The most distinctive residue of this site was a glutamate on a loop of the target, a tetratricopeptide repeat protein from Vibrio, where a cluster of serines from the starting nanobody gathered around its carboxylate. All structures and binding effects here were predicted rather than measured, and could be wrong. Numbering is sequential along each chain.

Target: MDNVEFHLAKAVIHYLSEEYADAESIFEKLSSDGNLEGRYHLASMHILSLTSKSSVRKGIELYQSAAESGHVNSQVELGNIYYEDIYRRPNLKKAKHWFARSPHIMINI

Starting nanobody: QVQLQESGGGLVQAGGSLRLTCALSERISSNARLGWFRQPPGKEREFVASLSVSSGKTHYTDSVKGRFTISRDNAENTLYLQMNSLKTEDTAVYYCAAVDMSDGGYGNIWRYWGQGTQVTVSS

A model of the two together, with the target as the first chain:
């Protein structure tokens, strides 16, 4: 198991155990090192407001950064956020943009 | 699909208290998280408080910590927000919300929302 895979697995174990501060610390390191899967998980923790550091604005920014770099699940989550008006005014143009880059969401609905 | 409905909003003077209630239409998954959000006039919807169904752990935004208490009643399928020491800046439409982290879809977002209830705090 490479070093990145090990840390990602460890962070996921923390997350599943509701040890959110520990999971967040690892995902923050992974994200700062450019790991898109770590960034995606960190963004999700921000959106779900799981720690005292959580911020919806930061979560959207992290999803945006990962989505622009091609991370498929981040593109899906941004599409959902803009389509369902969870934290912002609806923006169907942006929702269509991100769903079009990630057709998985349209198939799974 | 769970349906959510808020009640208990109204007009209250600063320093007063209100209790918001959110009725859920059915029993929720033990992997769900329940929460309260609010939308102040002219501002974006913002997080207030959340509660993990499985662990009972709670989380609050800093501006309400010590004044608001999130809780639930399993027998009644009901989520509460007890709001004490209310301030004029607490004026907002309050929404209850839910995410089921084990749902058949991979939801990392708050997918289920009520219609909102207005809370107005006058000075």
């Amino acid at each position: 198991m490479d070093n990145v895979e090990f840390h990602l697995a460890k962070a996921v174990i923390h997350y599943l155990s509701e040890e959110y501060a520990d999971a967040e610390s690892i995902f923050e390191k992974l994200s700062s090192d450019g790991n898109l899967e770590g960034r995606y998980h960190l963004a999700s923790m921000h959106i779900l407001s799981l720690t005292s550091k959580s911020s919806v604005r930061k979560g959207i920014e992290l999803y945006q950064s990962a989505a622009e770099s091609g991370h498929v699940n981040s593109q899906v989550e941004l599409g959902n956020i803009y389509y369902e008006d969870i934290y912002r005014r609806p923006n169907l143009k942006k929702a269509k943009h991100w769903f079009a880059r990630s057709p998985h969401i349209m198939i799974n609905i | 699909q769970v349906q959510l409905q808020e009640s208990g909003g109204g007009l209250v003077q600063a320093g007063g208290s209100l209790r918001l209630t959110c009725a859920l239409s059915e029993r929720i998954s033990s992997n769900a998280r329940l929460g309260w959000f609010r939308q102040p006039p002219g501002k974006e919807r913002e997080f207030v408080a959340s509660l993990s169904v499985s662990s009972g752990k709670t989380h609050y935004t800093d501006s309400v910590k010590g004044r608001f208490t999130i809780s639930r009643d399993n027998a009644e399928n009901t989520l509460y927000l007890q709001m004490n020491s209310l301030k004029t800046e607490d004026t907002a439409v309050y929404y209850c919300a839910a995410v089921d982290m084990s749902d058949g879809g991979y939801g990392n977002i708050w997918r289920y929302w009520g219609q909102g209830t207005q809370v107005t705090v006058s000075s």

That glutamate was Glu18, hydrogen bonded by the binder's Ser52, Ser54 and Ser55 in CDR2, with Lys57 reaching its backbone. The binder's Arg33, Phe47 and His59 covered the target loop from Ser49 to Ser52. CDR3 lay across the target's helices around Ile47 and Leu48, while framework aromatics met the target's Ile86 and Tyr87. Each design was made from, and compared with, the template, meaning the most favorable sequence up to that point.

Per the model, binding after N108L and I109Y moved sharply downward. In CDR3, Asn108 had hydrogen bonded to the target's Tyr40, and Ile109 had nestled among its Ile47, Asn80, Ile81 and Ile86. Leucine gives up the polar amide and tyrosine demands more room, but the design could not be placed reliably, so either might have been responsible.

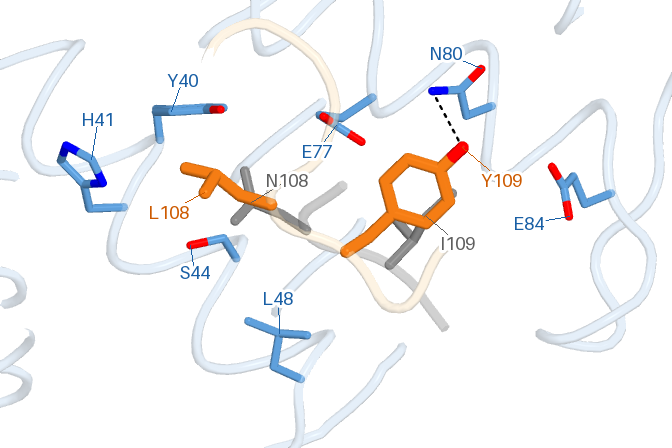
N108L and I109Y near the target's Tyr40, Ser44 and Asn80, with old side chains in gray, new ones in orange and target residues in blue. The close-ups each come from a single predicted structure, whose polar contacts are dashed; the discussion ignores those that don't recur across predictions.

G104Y with N108M left the nanobody an about equally good predicted binder. The new CDR3 tyrosine only grazed the target's Leu16. Met108 leaned against the target's Tyr40 instead of hydrogen bonding to it, and its backbone bonded to Tyr63, while the binder's Lys57 let go of Glu18. A flexible, unbranched chain could apparently stand in for the amide.

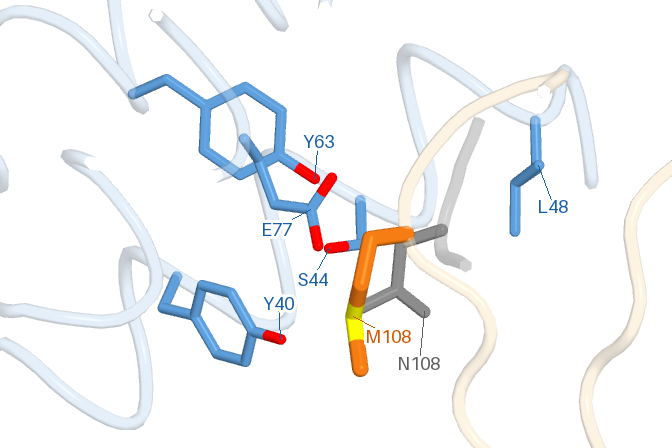
N108M beside the target's Tyr40, Ser44 and Tyr63.

Take S55R and N108S next. They hardly changed predicted binding. Arg55 traded the serine's hydrogen bond to the target's Glu18 for one to the Ser17 backbone, lying along both residues. Ser108 made only glancing contacts, but the binder's Tyr106 settled against the target's Val12, Tyr15 and His41. Gains and losses may have cancelled.

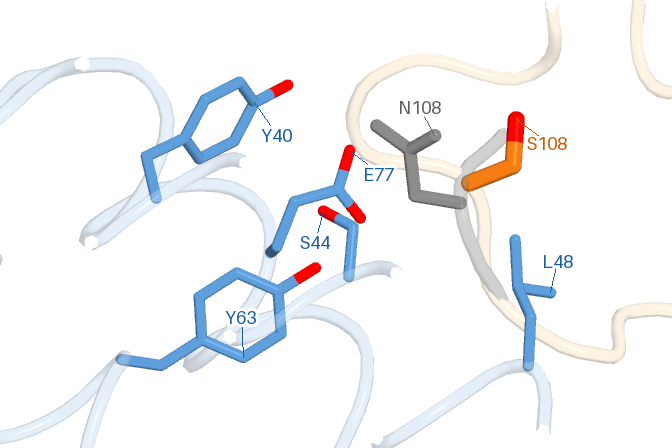
N108S with the target's Tyr40, Ser44 and Leu48.

With W110K and R111S, modelled binding fell far below the template's, and no trustworthy complex emerged. In CDR3, Trp110 had rested on the target's Leu48 and hydrogen bonded to the Ile47 backbone, whereas Arg111 had merely brushed Asn80 and Glu84. I would suspect the loss of the indole, which offers a broad nonpolar face and a hydrogen bond donor together.

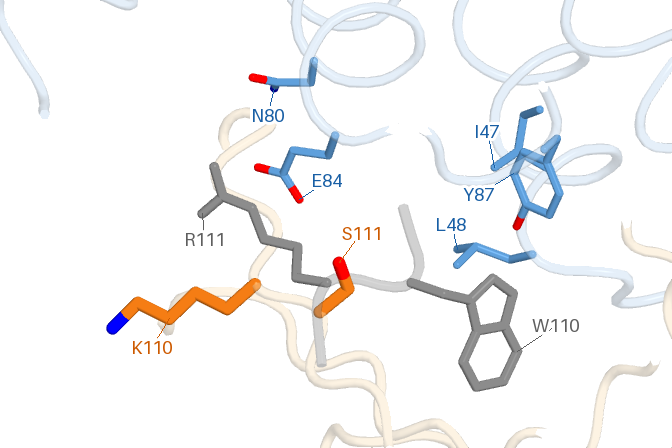
W110K and R111S near the target's Ile47, Leu48 and Glu84.

N108W with W110V made for a much weaker predicted binder, with no dependable position on the target. A large ring replaced the small amide beside the target's Tyr40 and Ser44, and valine offered neither the reach nor the donor that Trp110 had presented to Leu48 and Ile47. A tryptophan two positions earlier did not seem to compensate.

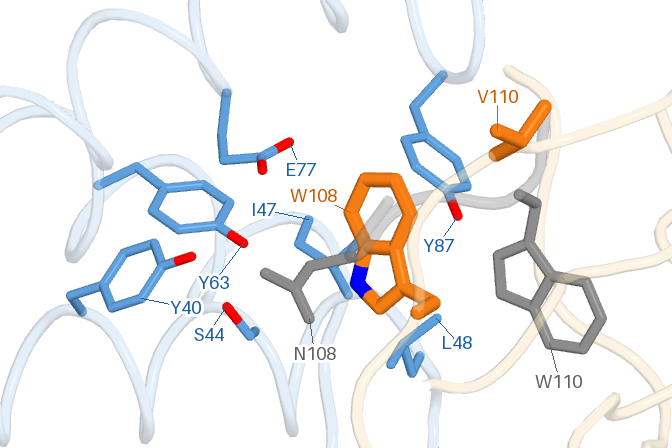
N108W and W110V with the target's Tyr40, Ile47 and Leu48.

Consider S52E and Y106L. They were predicted to hurt binding badly, and left the docking uncertain. The binder's Ser52 had hydrogen bonded to the target's Glu18, so a glutamate there would bring like charges together. That looked the likelier cause, since Tyr106 in CDR3 had only skimmed the target's Glu77.

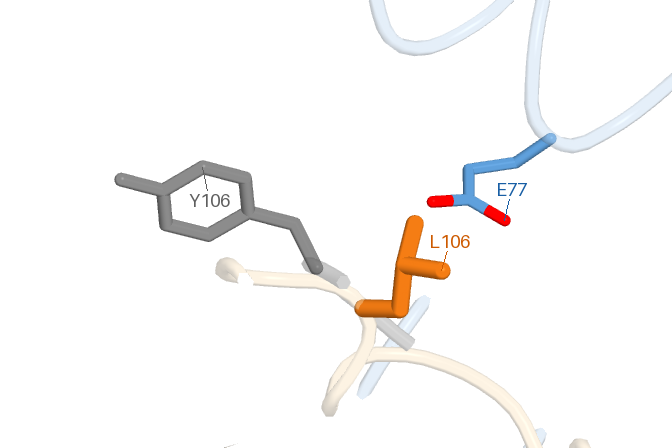
Y106L beside the target's Glu77.

After S54R and I109Y, computed binding moved upward, and this design became the template. Arg54 only grazed the target's Glu18, where the serine had hydrogen bonded, and the binder's Lys57 lost its bond too. Tyr109 lay against the target's Asn80 and Ile86, no longer against Ile47 and Ile81. The contacts did not explain the gain, though positive charge near Glu18 may have helped. Tyr109 could evidently be accommodated, which turned suspicion in the first design toward Leu108.

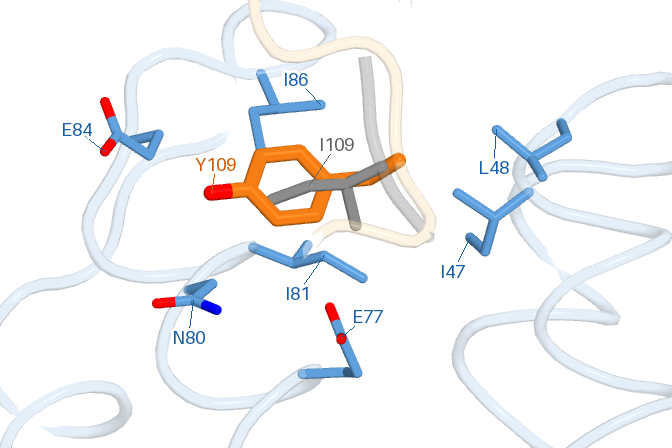
I109Y among the target's Ile47, Asn80, Ile81 and Ile86.

R54K with G107M gave a binder predicted to be about as good as this new template. Lys54 kept the positive charge and hydrogen bonded to the backbone of the target's Leu16. In CDR3, Met107 bonded through its own backbone to the target's Glu77, which the glycine had just brushed. The binder's Met101, Tyr106 and Tyr109 also gained contacts, with no net benefit.

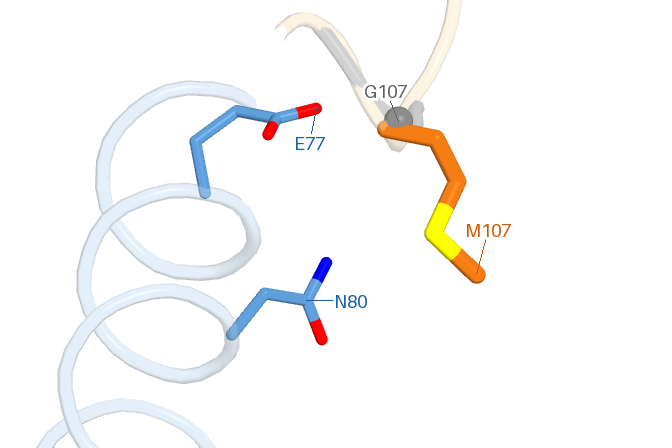
G107M near the target's Glu77 and Asn80.

Now for N108I and Y109F. They hurt predicted binding. Ile108 pressed on the target's Leu48, where the template's asparagine sat only loosely, and Phe109 added Glu84 to the tyrosine's contacts with Asn80 and Ile86. The binder's Lys57 regained the Glu18 backbone, but Met101 came away from the target's Tyr15. Both mutations removed polar groups, perhaps a poor trade beside the acidic Glu77 and Glu84.

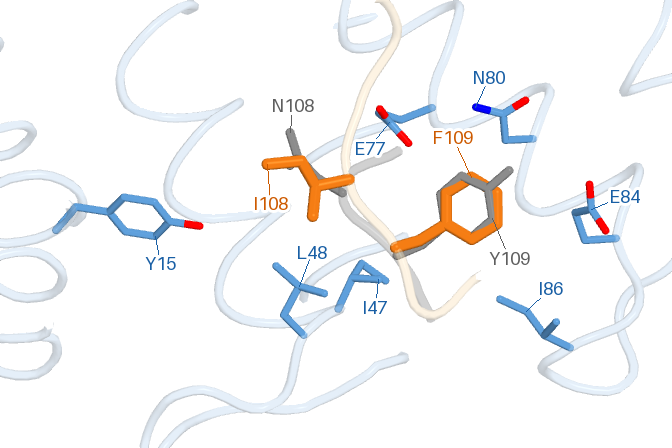
N108I and Y109F with the target's Leu48, Asn80, Glu84 and Ile86.

Per the model, S55Q and G105S shifted binding downward. Gln55 rested on the target's Glu18 but sent its hydrogen bond to the Ser17 backbone, while Ser105 in CDR3 scarcely reached Glu77. Arg55 had made a similar switch in a design that held level, so the cost might have come from lacking arginine's charge, or from giving up a flexible glycine.

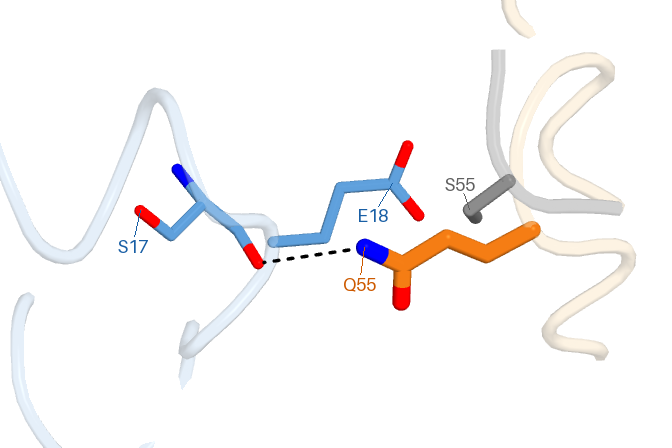
S55Q beside the target's Ser17 and Glu18.

K57I with N108Y left a far weaker binder in the prediction. Ile57, like the lysine, stayed at the fringe of the target's Glu18, and Tyr108 skimmed the same target residues as the asparagine, including Ser44, Leu48 and Tyr63. These contacts did not account for the drop. Lost charge near Glu18 and a rigid ring at position 108 were both candidates.

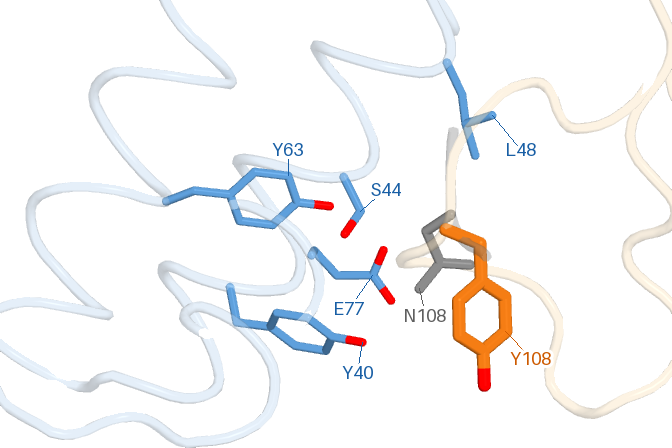
N108Y near the target's Ser44, Leu48 and Tyr63.

Then came S52Q and S55H. They were expected to damage binding severely, and no convincing arrangement was found. Both CDR2 serines had hydrogen bonded to the target's Glu18. Glutamine and histidine can donate hydrogen bonds too, which suggested that the short reach of serine mattered as well as its polarity.

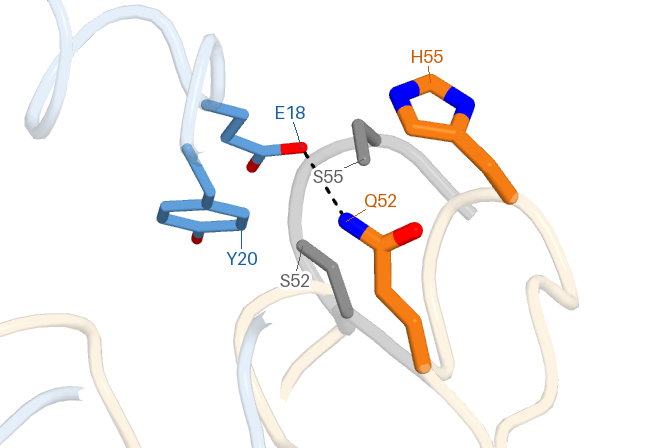
S52Q and S55H near the target's Glu18 and Tyr20.

Modelled binding after S50K and Y109W dropped steeply, with the binder's placement unresolved. Ser50 in CDR2 had sat just within reach of the target's Ser49, possibly leaving no room for lysine. Tryptophan also enlarged the ring that had lain against the target's Asn80 and Ile86. Crowding at either position was plausible.

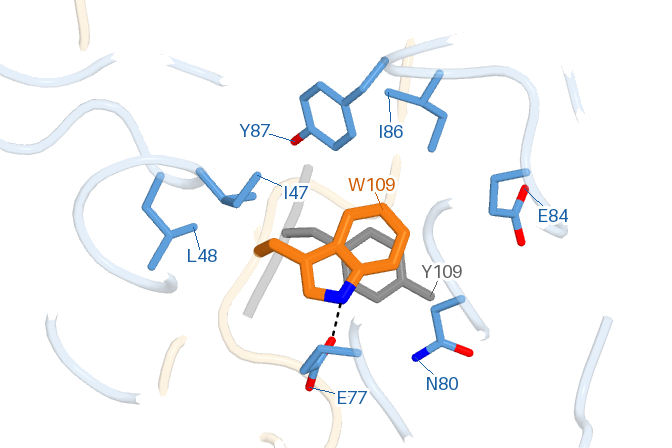
Y109W with the target's Asn80, Glu84 and Ile86.

S52I with K57A produced a much poorer predicted binder that could not be docked with any certainty. Isoleucine removed the hydroxyl bonded to the target's Glu18, and alanine removed a positive charge hovering near Ser17 and Glu18. Acidic, neutral polar and nonpolar replacements for the binder's Ser52 had now all accompanied large losses, though always with a second mutation.

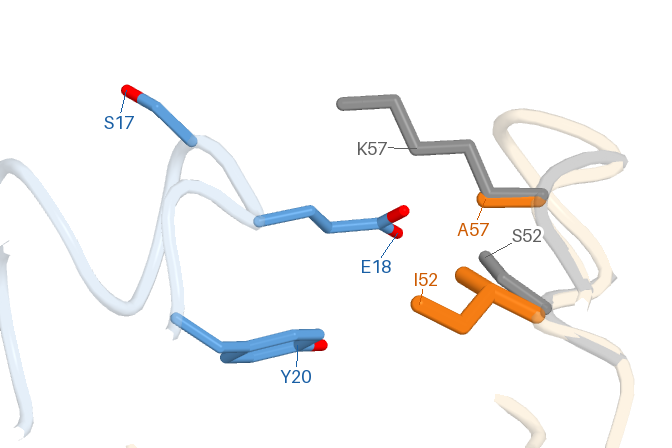
S52I and K57A near the target's Ser17, Glu18 and Tyr20.

Take S55N and Y106T. They weakened predicted binding. Asn55 kept the hydrogen bond to the target's Glu18, whereas Thr106 lost even the tyrosine's faint touch on Tyr40. The binder's Met101 left the target's Tyr15 and picked up Leu50. With the CDR2 bond preserved, a rearranged CDR3 was a possible cause.

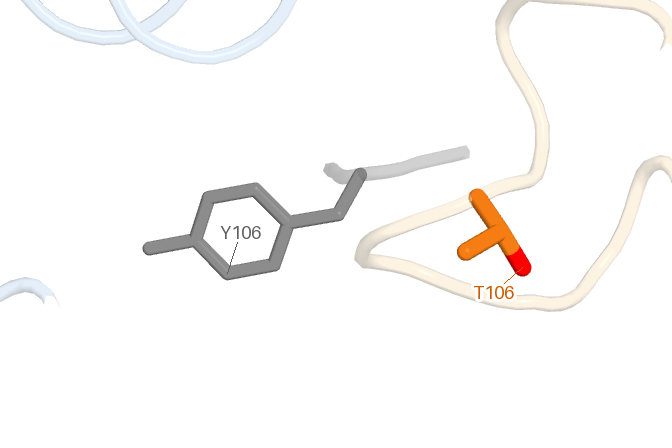
Y106T, with no target residue close enough to be drawn.

With R33Q and M101K, computed binding went down. Gln33 in CDR1 still lay against the target's Leu50. Lys101 in CDR3 kept Leu48, added Leu50 and formed a salt bridge with Glu18, but gave up the methionine's contact with Tyr15. The binder's Trp113 also left the target's Tyr87. The salt bridge and other new contacts apparently did not repay those losses or the removal of Arg33.

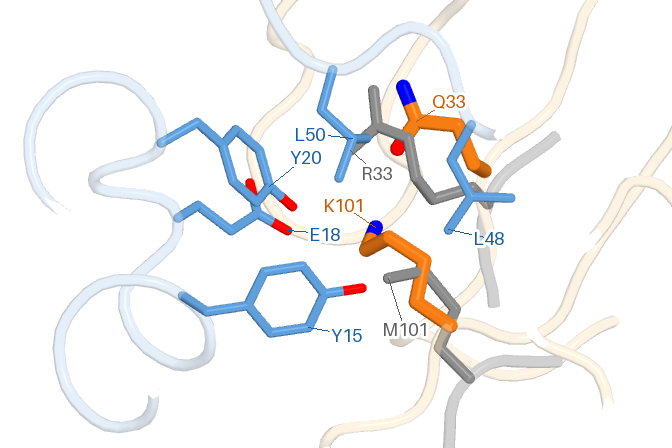
R33Q and M101K with the target's Tyr15, Glu18, Leu48 and Leu50.

R33P with S50L left the nanobody a much weaker predicted binder, without a credible binding mode. Proline removed the long chain covering the target's Leu50 and would constrain the CDR1 backbone. Leucine, like lysine earlier, put bulk where a small serine had faced the target's Ser49. Either could have unseated the binder from this loop.

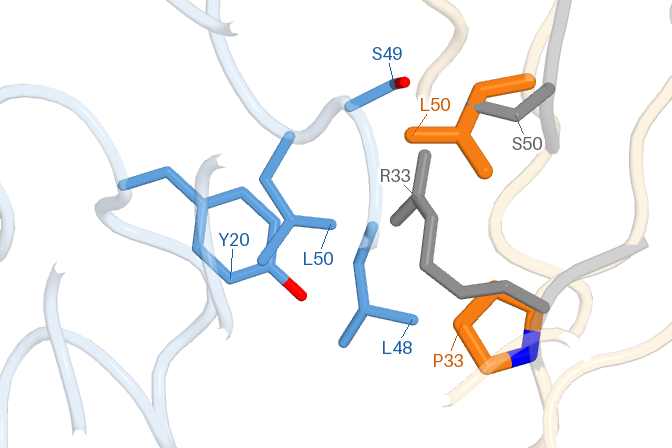
R33P and S50L beside the target's Ser49 and Leu50.

Consider Y106I and Y109I. They made little difference to predicted binding. Ile106 found the target's Val12, Tyr15 and His41, where the tyrosine had only brushed Tyr40. The restored Ile109 turned from the target's Asn80 and Ile86 toward Ile47, Tyr63 and Ile81. CDR3 also gained backbone hydrogen bonds and a salt bridge from Arg111 to the target's Glu77, so this seemed a different but equivalent fit.

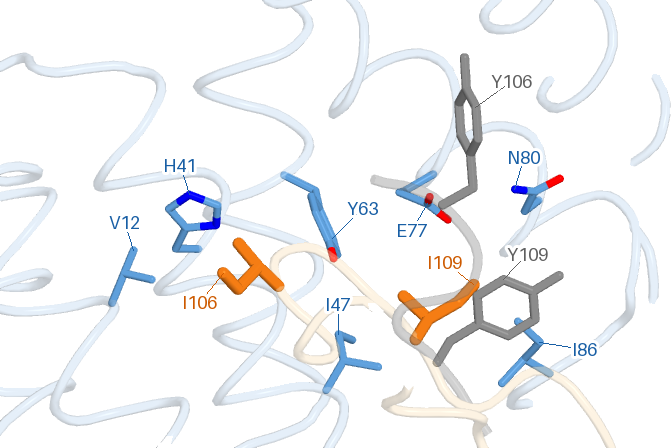
Y106I and Y109I with the target's Val12, His41, Ile47 and Tyr63.

Per the model, binding after G107R and Y109R moved upward, and both mutations were kept. Arg109 retained the tyrosine's contact with the target's Asn80 and formed salt bridges with Glu77 and Glu84, a natural role for a long, positively charged side chain. Arg107 only grazed the target's Tyr15 and Leu48. The binder's Asn108 gained a hydrogen bond to the target's Ser44, while Trp113 left Tyr87. The salt bridges were the likeliest explanation, although neither arginine was tested alone.

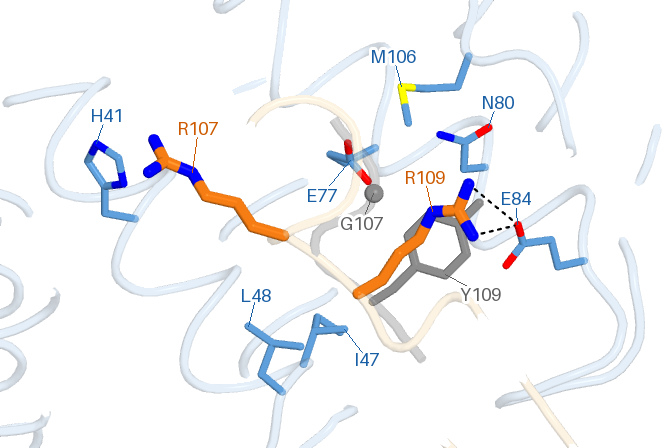
G107R and Y109R with the target's Leu48, Glu77, Asn80 and Glu84.

That design was the best of the run, carrying S54R, G107R and I109R relative to the start. It was predicted to bind far better than the starting nanobody, with moderate confidence in the interface. In this complex Arg54 formed a salt bridge with the target's Glu18 and hydrogen bonded to the Leu16 backbone.

Final nanobody: QVQLQESGGGLVQAGGSLRLTCALSERISSNARLGWFRQPPGKEREFVASLSVRSGKTHYTDSVKGRFTISRDNAENTLYLQMNSLKTEDTAVYYCAAVDMSDGGYRNRWRYWGQGTQVTVSS

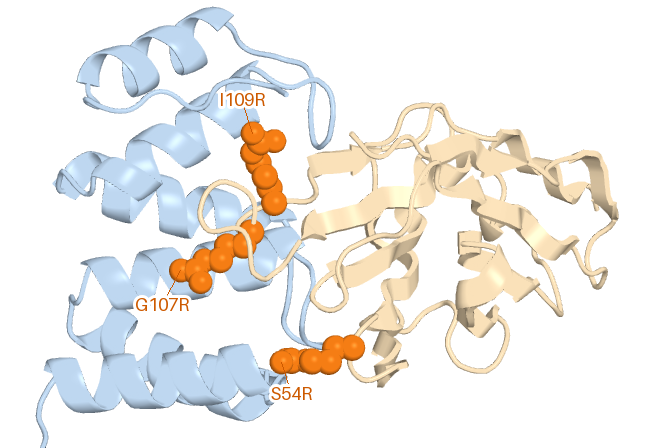
The whole final complex, with the target in pale blue, the binder in pale orange and the side chains that differ from the start as orange spheres.

What the predictions favored was a binder that met the target's acidic residues on both sides of a nonpolar center. For the target's Glu18, that meant serines at binder positions 52 and 55 and a basic residue at 54, although arginine at 55 was tolerated. For the target's Glu77 and Glu84, it meant arginine at 109. Between them, the binder's Trp110, Val99 and Met101 covered the target's Leu48, with Met101 extending to Tyr15. The binder's Arg33, Phe47 and His59 held the neighboring target loop, and its framework met Ile86 and Tyr87. Position 108 suited asparagine, facing the target's Tyr40 and Ser44, with serine or methionine acceptable.

The predictions argued against enlarging the binder's Ser50 or Ser52, replacing Trp110, or putting branched nonpolar or aromatic side chains at 108. Designs that removed Arg33, Lys57 or Met101 also fared worse. Because mutations always came in pairs, these preferences remained inferences, firmest where several replacements pointed the same way.